# Refining a Nanobody Against an Acetyltransferase-Domain Protein

The target is an N-acetyltransferase domain-containing protein from an unclassified *Marinomonas*.

Target sequence: MINDVQLRQASIQDAEQLLAWRNDELTRLSSHTQDLIEVAQHQVWLERSLKNTNRKLVIAVYQDEDIGSLRADYDRKKQAWELSWTLAPNYRGRGLAKEMVLVFANSIKDAICAEVKETNLASVRVAEYAGLTFTHQQHQVLFFSRSELCTSQD

Starting nanobody, numbered sequentially along the chain: EVQLVESGGGLVQAGDSLRLSCTASGRLSELSIRAWFRQAPGKEREFVSVIAWVTGRTDYADSVRGRFSISADSAKNTVYLQMNSLKPEDTAVYYCAVANRLISFGGVTEGQFDHWGQGTQVTVSS

In silico complex, binder last:
Amino acid sequence: MINDVQLRQASIQDAEQLLAWRNDELTRLSSHTQDLIEVAQHQVWLERSLKNTNRKLVIAVYQDEDIGSLRADYDRKKQAWELSWTLAPNYRGRGLAKEMVLVFANSIKDAICAEVKETNLASVRVAEYAGLTFTHQQHQVLFFSRSELCTSQD
Amino acid sequence: EVQLVESGGGLVQAGDSLRLSCTASGRLSELSIRAWFRQAPGKEREFVSVIAWVTGRTDYADSVRGRFSISADSAKNTVYLQMNSLKPEDTAVYYCAVANRLISFGGVTEGQFDHWGQGTQVTVSS
Repeated sequence: MINDVQLRQASIQDAEQLLAWRNDELTRLSSHTQDLIEVAQHQVWLERSLKNTNRKLVIAVYQDEDIGSLRADYDRKKQAWELSWTLAPNYRGRGLAKEMVLVFANSIKDAICAEVKETNLASVRVAEYAGLTFTHQQHQVLFFSRSELCTSQD
Repeated sequence: EVQLVESGGGLVQAGDSLRLSCTASGRLSELSIRAWFRQAPGKEREFVSVIAWVTGRTDYADSVRGRFSISADSAKNTVYLQMNSLKPEDTAVYYCAVANRLISFGGVTEGQFDHWGQGTQVTVSS
């Protein structure tokens, strides 16, 4: 049951739910609404993201429900995919964030990394659960990474 | 302002077990890293074991891996070092240390730690 999280590719049909999830997260992290993303801005961003070969954008699915989104952006200097994630509001507090990030991280063989604000203890735990380890801190940002996975199969 | 008090040291025979405790007082970050170091006579202080307060992830020096175990009790703000199968070469003063931030576990060194206890003597006779 806990390993029932699956991933599917995002598409343009996900635009409304992706926008809603992201704006809910921004509202929850801030008491201001001036940082919310507008529909037109989001549409342009999503269209570009779906065409961008240096970006992976997927939807986590649990029990036939979309529970969140995950993104990986390739950083050429680090030679690693930088992960970010957003959990749907209705699925908070169930331990699903760590499961979806684990499944996503395991789907990427190349090196991965993540940046987590030092005050976001939940995401620190998620990053470590997904197999990333702390490397350094710069200002209020914690940096996590995982090396490329072994290609040998038994 | 941060104080660390070690306890549990003593004289034991080779093969025995011993448990050290380190209780912290004062304000520590939830991201803090707690560690045990030891210093044998005439030697430099060396890393023994480390635990991340926020996640419970641990690591050990190769010389103690499989014999020593570090753990934490959040309610008591205390870390423990369970030392099994003790050897005469484990004889040292054991120090509790805290870094008030996350640190990388690759190459843990004493310079990364901000707060130190007074130490507790462990003596293992052959």

Every structure and binding outcome below is computed rather than measured, and any of them could be wrong.

## 1. Trial 1: p.Ala52His and p.Leu102Met

This trial pairs p.Ala52His in CDR2 with p.Leu102Met in CDR3. The variant is expected to be a much weaker binder than the starting design, which remains the best design so far. In that design, the binder's Ala52 has no steady contact with the target, while its Leu102 packs against Phe134 and Leu142 on the target's strands. No reliable placement is predicted for the variant, so the contacts don't explain the loss, and neither substitution can be singled out.

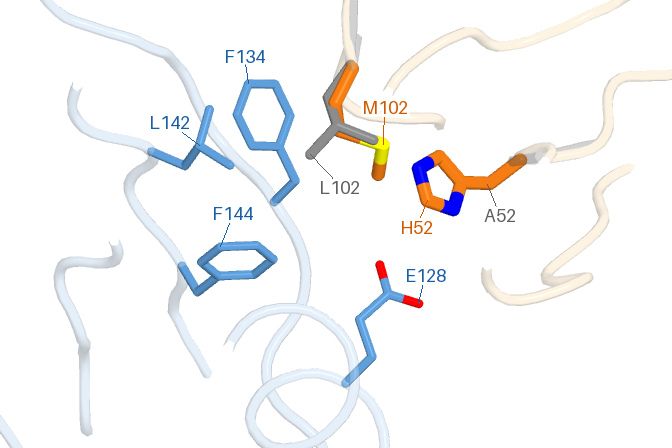
p.Ala52His and p.Leu102Met, laid onto the earlier design's pose near target residues Glu128, Phe134, Leu142 and Phe144, with old side chains gray, new ones orange and the target's residues blue. Dashes in these pictures mark polar contacts in a single prediction; the text goes by what most predictions agree on, which may be fewer bonds.

## 2. Trial 2: p.Glu30Met and p.Val54Tyr

Here p.Glu30Met in CDR1 is combined with p.Val54Tyr in CDR2. The pair is expected to make a much weaker binder, and the starting design is kept. There, the binder's Glu30 rests against Leu121 on a target helix. Val54 packs against Val124 and Arg125 of the same region, and its backbone hydrogen-bonds to Arg125. Tyrosine is far larger than valine, so crowding is a possible reason, but the variant's own contacts can't be read and the two changes aren't separated.

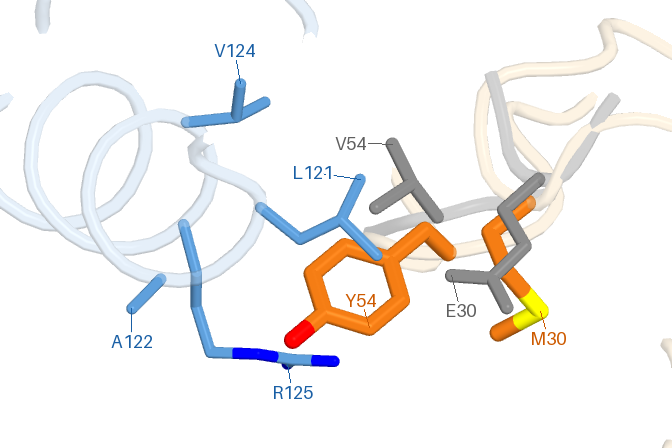
p.Glu30Met and p.Val54Tyr near target residues Leu121, Ala122, Val124 and Arg125.

## 3. Trial 3: p.Thr55His and p.Arg57Thr

Both substitutions, p.Thr55His and p.Arg57Thr, fall in CDR2. Together they are expected to give a much weaker binder than the best design so far, still the starting one. The binder's Thr55 packs against the target's Arg125 and Glu128 and hydrogen-bonds to Glu128, while Arg57 forms a salt bridge with that same glutamate. Threonine at 57 can't carry the positive charge this salt bridge needs, which may contribute. The new histidine could matter as much, since the variant has no trustworthy modelled interface.

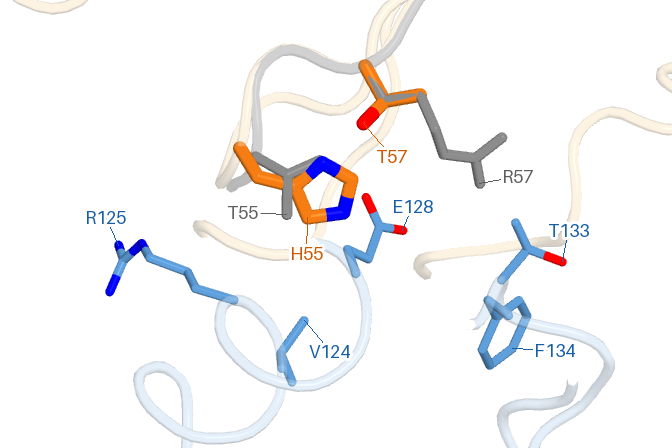
p.Thr55His and p.Arg57Thr, laid onto the earlier design's pose near target residues Val124, Arg125, Glu128, Thr133 and Phe134.

## 4. Trial 4: p.Leu31Gly

A single substitution, p.Leu31Gly in CDR1, is expected to produce a much weaker binder, so the starting design stays in place. The binder's Leu31 packs against Glu118, in a target loop, and Leu121, on the neighboring helix. Glycine has no side chain with which to cover either residue. Losing that hydrophobic bulk is the likely reason, and because nothing else changes, the predicted loss belongs to this position.

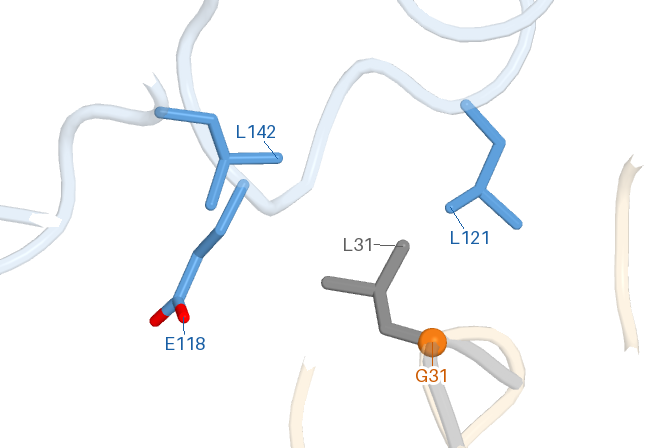
p.Leu31Gly, laid onto the earlier design's pose near target residues Glu118, Leu121 and Leu142.

## 5. Trial 5: p.Ile33Thr and p.Ala52His

With p.Ile33Thr in CDR1 and p.Ala52His in CDR2, the variant is expected to be a stronger binder than the starting design and becomes the best design so far. Position 33 has no steady target contact before or after. At position 52, alanine touches nothing steadily, whereas His52 hydrogen-bonds to the target's Glu128. Elsewhere, the binder's Thr55 now also packs against Val124, and its Ser104 packs against Thr135 and hydrogen-bonds to the backbone of Phe134. A polar side chain facing Glu128 plausibly helps, though the pair is tested only as a unit.

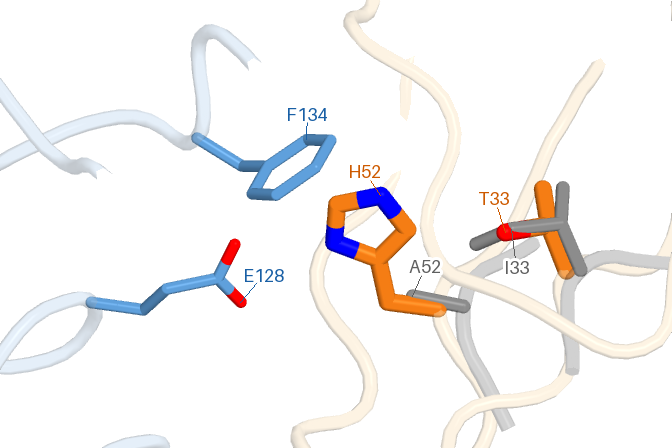
p.Ile33Thr and p.Ala52His near target residues Glu128 and Phe134.

## 6. Trial 6: p.Thr55Val and p.Ser104Phe

This trial joins p.Thr55Val in CDR2 to p.Ser104Phe in CDR3. It is expected to yield a much weaker binder, and the design from trial 5 is retained. In that design, the binder's Thr55 packs against Val124, Arg125 and Glu128 and hydrogen-bonds to Glu128. Ser104 packs against Phe134 and Thr135 and hydrogen-bonds to the Phe134 backbone. Neither valine nor phenylalanine has a side chain able to form such hydrogen bonds, which may account for the drop. No dependable pose shows what replaces them, or which change costs more.

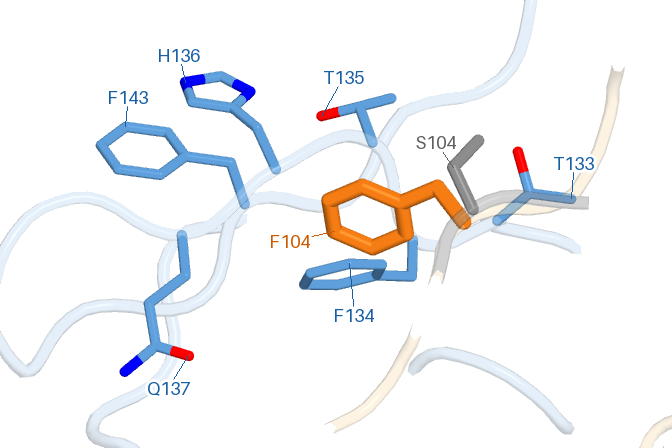
p.Ser104Phe, laid onto the earlier design's pose near target residues Thr133, Phe134, Thr135, His136, Gln137 and Phe143.

## 7. Trial 7: p.Val54Tyr and p.Ser104Glu

Now p.Val54Tyr in CDR2 is tried alongside p.Ser104Glu in CDR3. The result is expected to be a much weaker binder, so the trial 5 design still leads. Its Val54 packs against the target's Leu121 and Arg125 and keeps a backbone hydrogen bond to Arg125; its Ser104 meets Phe134 and Thr135. Tyrosine's size is again a possible problem at position 54, but glutamate arrives with it, and the variant's interface is not confidently modelled.

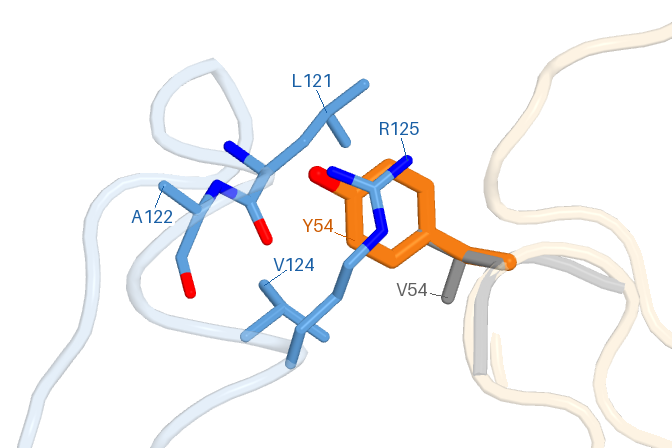
p.Val54Tyr, laid onto the earlier design's pose near target residues Leu121, Ala122, Val124 and Arg125.

## 8. Trial 8: p.Leu102Met and p.Ser104Glu

Two CDR3 substitutions, p.Leu102Met and p.Ser104Glu, are expected to give a stronger binder together, and this variant becomes the best design so far. The binder's Leu102 packs against Phe134 alone, whereas Met102 reaches Val124, Phe134 and Phe144. Ser104 gives up its hydrogen bond to the Phe134 backbone, and Glu104 packs against Thr135. The broader hydrophobic contact of methionine is a plausible source of the gain, but glutamate's share remains unknown.

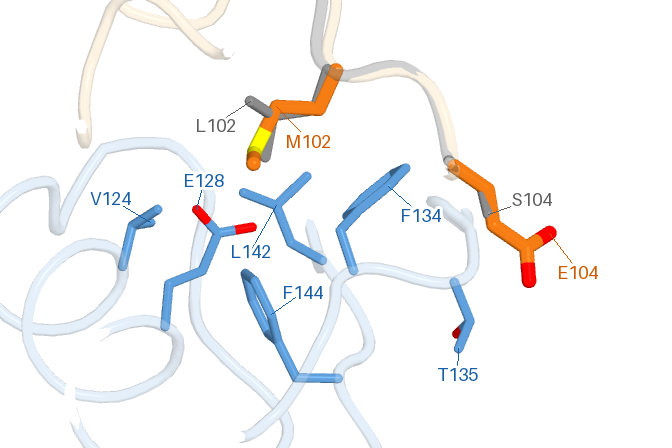
p.Leu102Met and p.Ser104Glu near target residues Val124, Glu128, Phe134, Thr135, Leu142 and Phe144.

## 9. Trial 9: p.Arg57Tyr

Changing only CDR2, p.Arg57Tyr is expected to make a much weaker binder than the trial 8 design, which is kept. In that design, the side chain of the binder's Arg57 packs against Glu128 and hydrogen-bonds to its backbone. Tyr57 instead hydrogen-bonds to Glu118 in the target's loop, leaving Glu128 behind. A bulky, uncharged aromatic ring seems a poor substitute here, and one new hydrogen bond does not make up for the change.

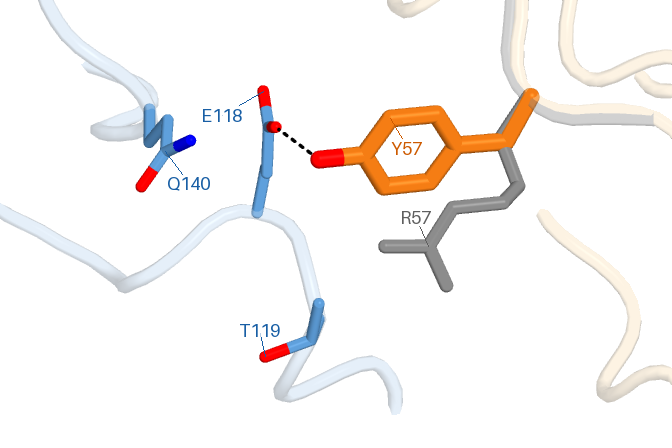
p.Arg57Tyr, with the old binder laid onto the new pose, near target residues Glu118, Thr119 and Gln140.

## 10. Trial 10: p.Val54Glu and p.Glu104Tyr

The substitutions p.Val54Glu in CDR2 and p.Glu104Tyr in CDR3 are expected to combine into a much weaker binder, leaving the trial 8 design in front. There, the binder's Val54 packs against Leu121 and Arg125, with its backbone hydrogen-bonded to Arg125, and Glu104 packs against Thr135. Glutamate's charge might have been thought to suit the target's Arg125, yet it brings no predicted benefit. With no reliable pose, the contacts cannot say why, or which substitution is responsible.

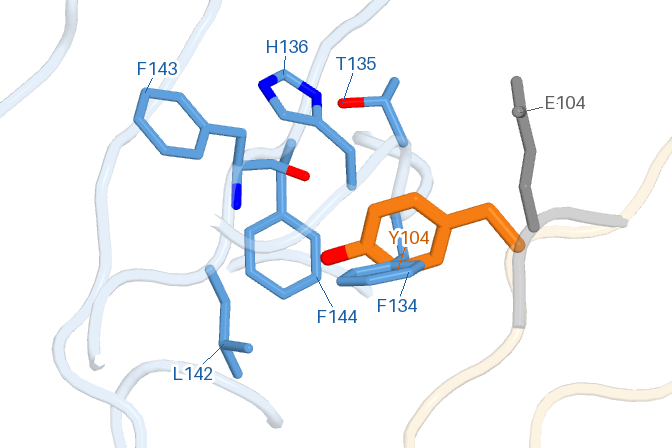
p.Glu104Tyr, laid onto the earlier design's pose near target residues Phe134, Thr135, His136, Leu142, Phe143 and Phe144.

## 11. Trial 11: p.Ile103Pro

In CDR3, p.Ile103Pro alone is expected to result in a much weaker binder, and the trial 8 design is carried on. The binder's Ile103 makes only marginal contact with the target's Phe134, too little to explain so large a loss. Proline is more rigid than isoleucine, so a disturbed loop is one possibility, but the variant's position on the target is not predicted with confidence.

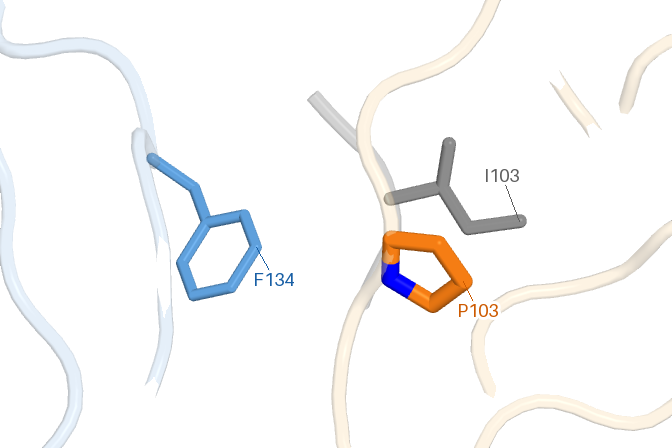
p.Ile103Pro near target residue Phe134.

## 12. Trial 12: p.Arg57Ser

Position 57 in CDR2 changes again, this time through p.Arg57Ser. The variant is expected to be a stronger binder and becomes the best design so far. Arg57 packs against the target's Glu128 and hydrogen-bonds to its backbone; Ser57 hydrogen-bonds to Glu128 itself. Serine is much smaller than arginine or tyrosine, so a compact polar group probably fits this spot better, even without the positive charge.

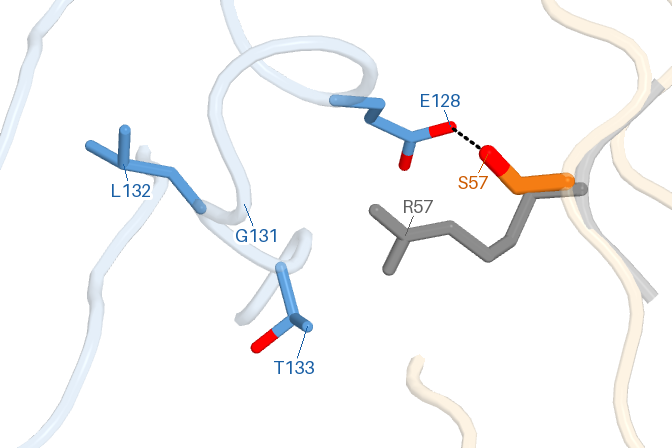
p.Arg57Ser near target residues Glu128, Gly131, Leu132 and Thr133.

## 13. Trial 13: p.Val54Ile and p.Ser57Arg

Within CDR2, p.Val54Ile is paired with p.Ser57Arg, which restores the earlier arginine. The variant is expected to be a weaker binder, though not drastically so, and the trial 12 design is kept. Ile54 packs against Leu121, Val124 and Arg125, adding Val124 to valine's contacts but no longer showing the backbone hydrogen bond to Arg125. Arg57 returns to the backbone of Glu128. Elsewhere, the binder's Thr55 loses Val124 and its Glu104 loses Phe134. The return of the bulkier arginine fits the decline, but isoleucine may share in it.

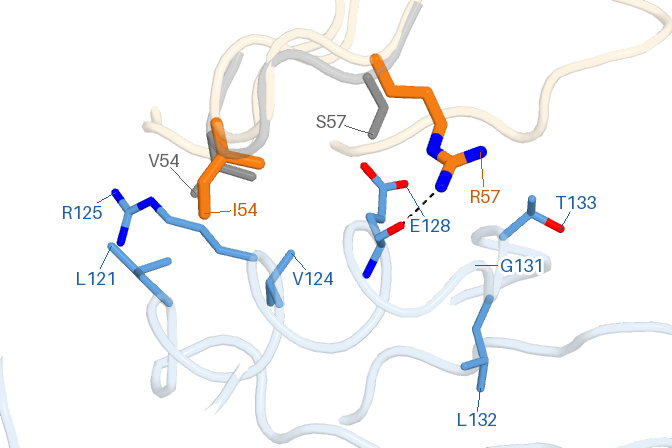
p.Val54Ile and p.Ser57Arg near target residues Leu121, Val124, Arg125, Glu128, Gly131, Leu132 and Thr133.

## 14. Trial 14: p.His52Ala

Reversing one earlier change in CDR2, p.His52Ala is expected to leave a much weaker binder, so the trial 12 design holds its place. The binder's His52 hydrogen-bonds to the target's Glu128, while Ala52 has no steady contact. Glu104, in CDR3, also stops packing against Phe134. Alanine's lack of a polar group is the likely cause, and this single substitution ties the predicted benefit to histidine in the present design.

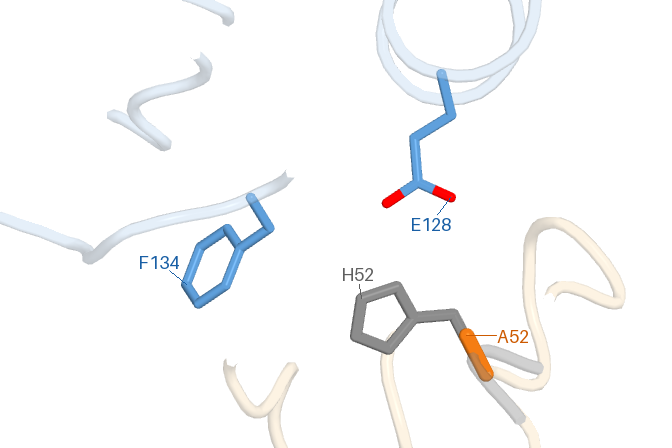
p.His52Ala near target residues Glu128 and Phe134.

## 15. Trial 15: p.Thr55Gln

On its own, p.Thr55Gln in CDR2 is expected to cause a much weaker interaction, and the trial 12 design is retained. The binder's Thr55 packs against Val124, Arg125 and Glu128 and hydrogen-bonds to Glu128. Glutamine is also polar but larger, so size is the likelier difficulty. That remains an inference, as the variant's contacts are not reliably predicted.

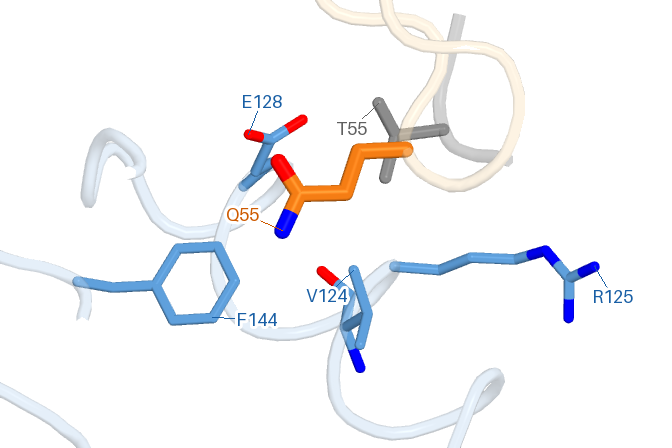
p.Thr55Gln, laid onto the earlier design's pose near target residues Val124, Arg125, Glu128 and Phe144.

## 16. Trial 16: p.His52Ser and p.Met102Leu

This trial sets p.His52Ser in CDR2 beside p.Met102Leu in CDR3. The variant is expected to be a much weaker binder, and the trial 12 design stays the best. Ser52 loses histidine's hydrogen bond to the target's Glu128 and finds no steady contact. Leu102 packs against Phe134 and Leu142, giving up methionine's contacts with Val124 and Phe144. Thr55 also loses Val124, and Glu104 loses Phe134. Serine, though polar, may be too small to replace histidine, but the two changes share the blame.

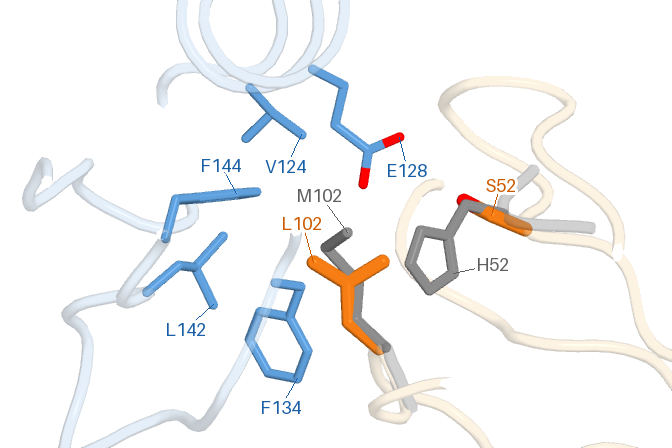
p.His52Ser and p.Met102Leu near target residues Val124, Glu128, Phe134, Leu142 and Phe144.

## The final design

The overall best is the trial 12 design, which carries p.Ile33Thr, p.Ala52His, p.Arg57Ser, p.Leu102Met and p.Ser104Glu. It is expected to be a much stronger binder than the starting nanobody.

Final nanobody sequence: EVQLVESGGGLVQAGDSLRLSCTASGRLSELSTRAWFRQAPGKEREFVSVIHWVTGSTDYADSVRGRFSISADSAKNTVYLQMNSLKPEDTAVYYCAVANRMIEFGGVTEGQFDHWGQGTQVTVSS

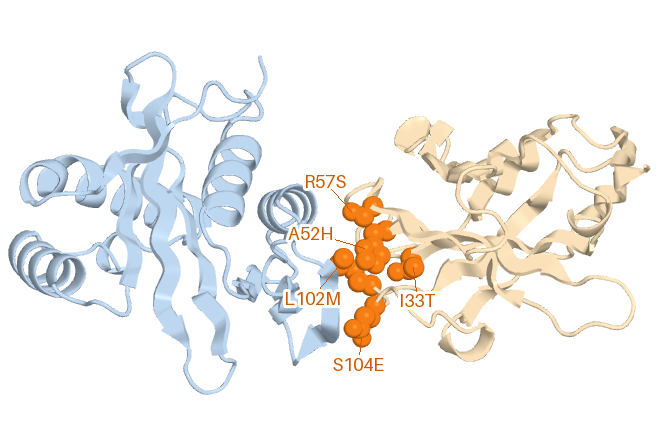
The whole final complex, with the target pale blue, the binder pale orange and the side chains that differ from the start shown as orange spheres.

## What this target wants from a binder

The predictions favor a compact, polar CDR2 around the target's Glu128. Histidine at 52 is the best supported choice, since removing it alone is costly. Threonine at 55 should stay: glutamine fails by itself, and histidine and valine fail in combinations. Serine at 57 is preferred to arginine or tyrosine; threonine there was tested only beside another change.

Hydrophobic contacts matter too. Leucine at 31 covers Glu118 and Leu121, and glycine cannot replace it. Valine at 54 is the safest choice beside Leu121 and Arg125, although its tyrosine, glutamate and isoleucine replacements were never tested alone. Methionine at 102 suits the surface formed by Val124, Phe134 and Phe144, but its effect depends on the surrounding design and was never isolated.

At 104, glutamate belongs to the best design, while the large aromatics phenylalanine and tyrosine appear only in failing pairs, so avoiding them is a cautious preference. Proline at 103 is best avoided. Glutamate at 30 rests against Leu121, and its one replacement, methionine, was tested only with another change. The role of threonine at 33 remains open.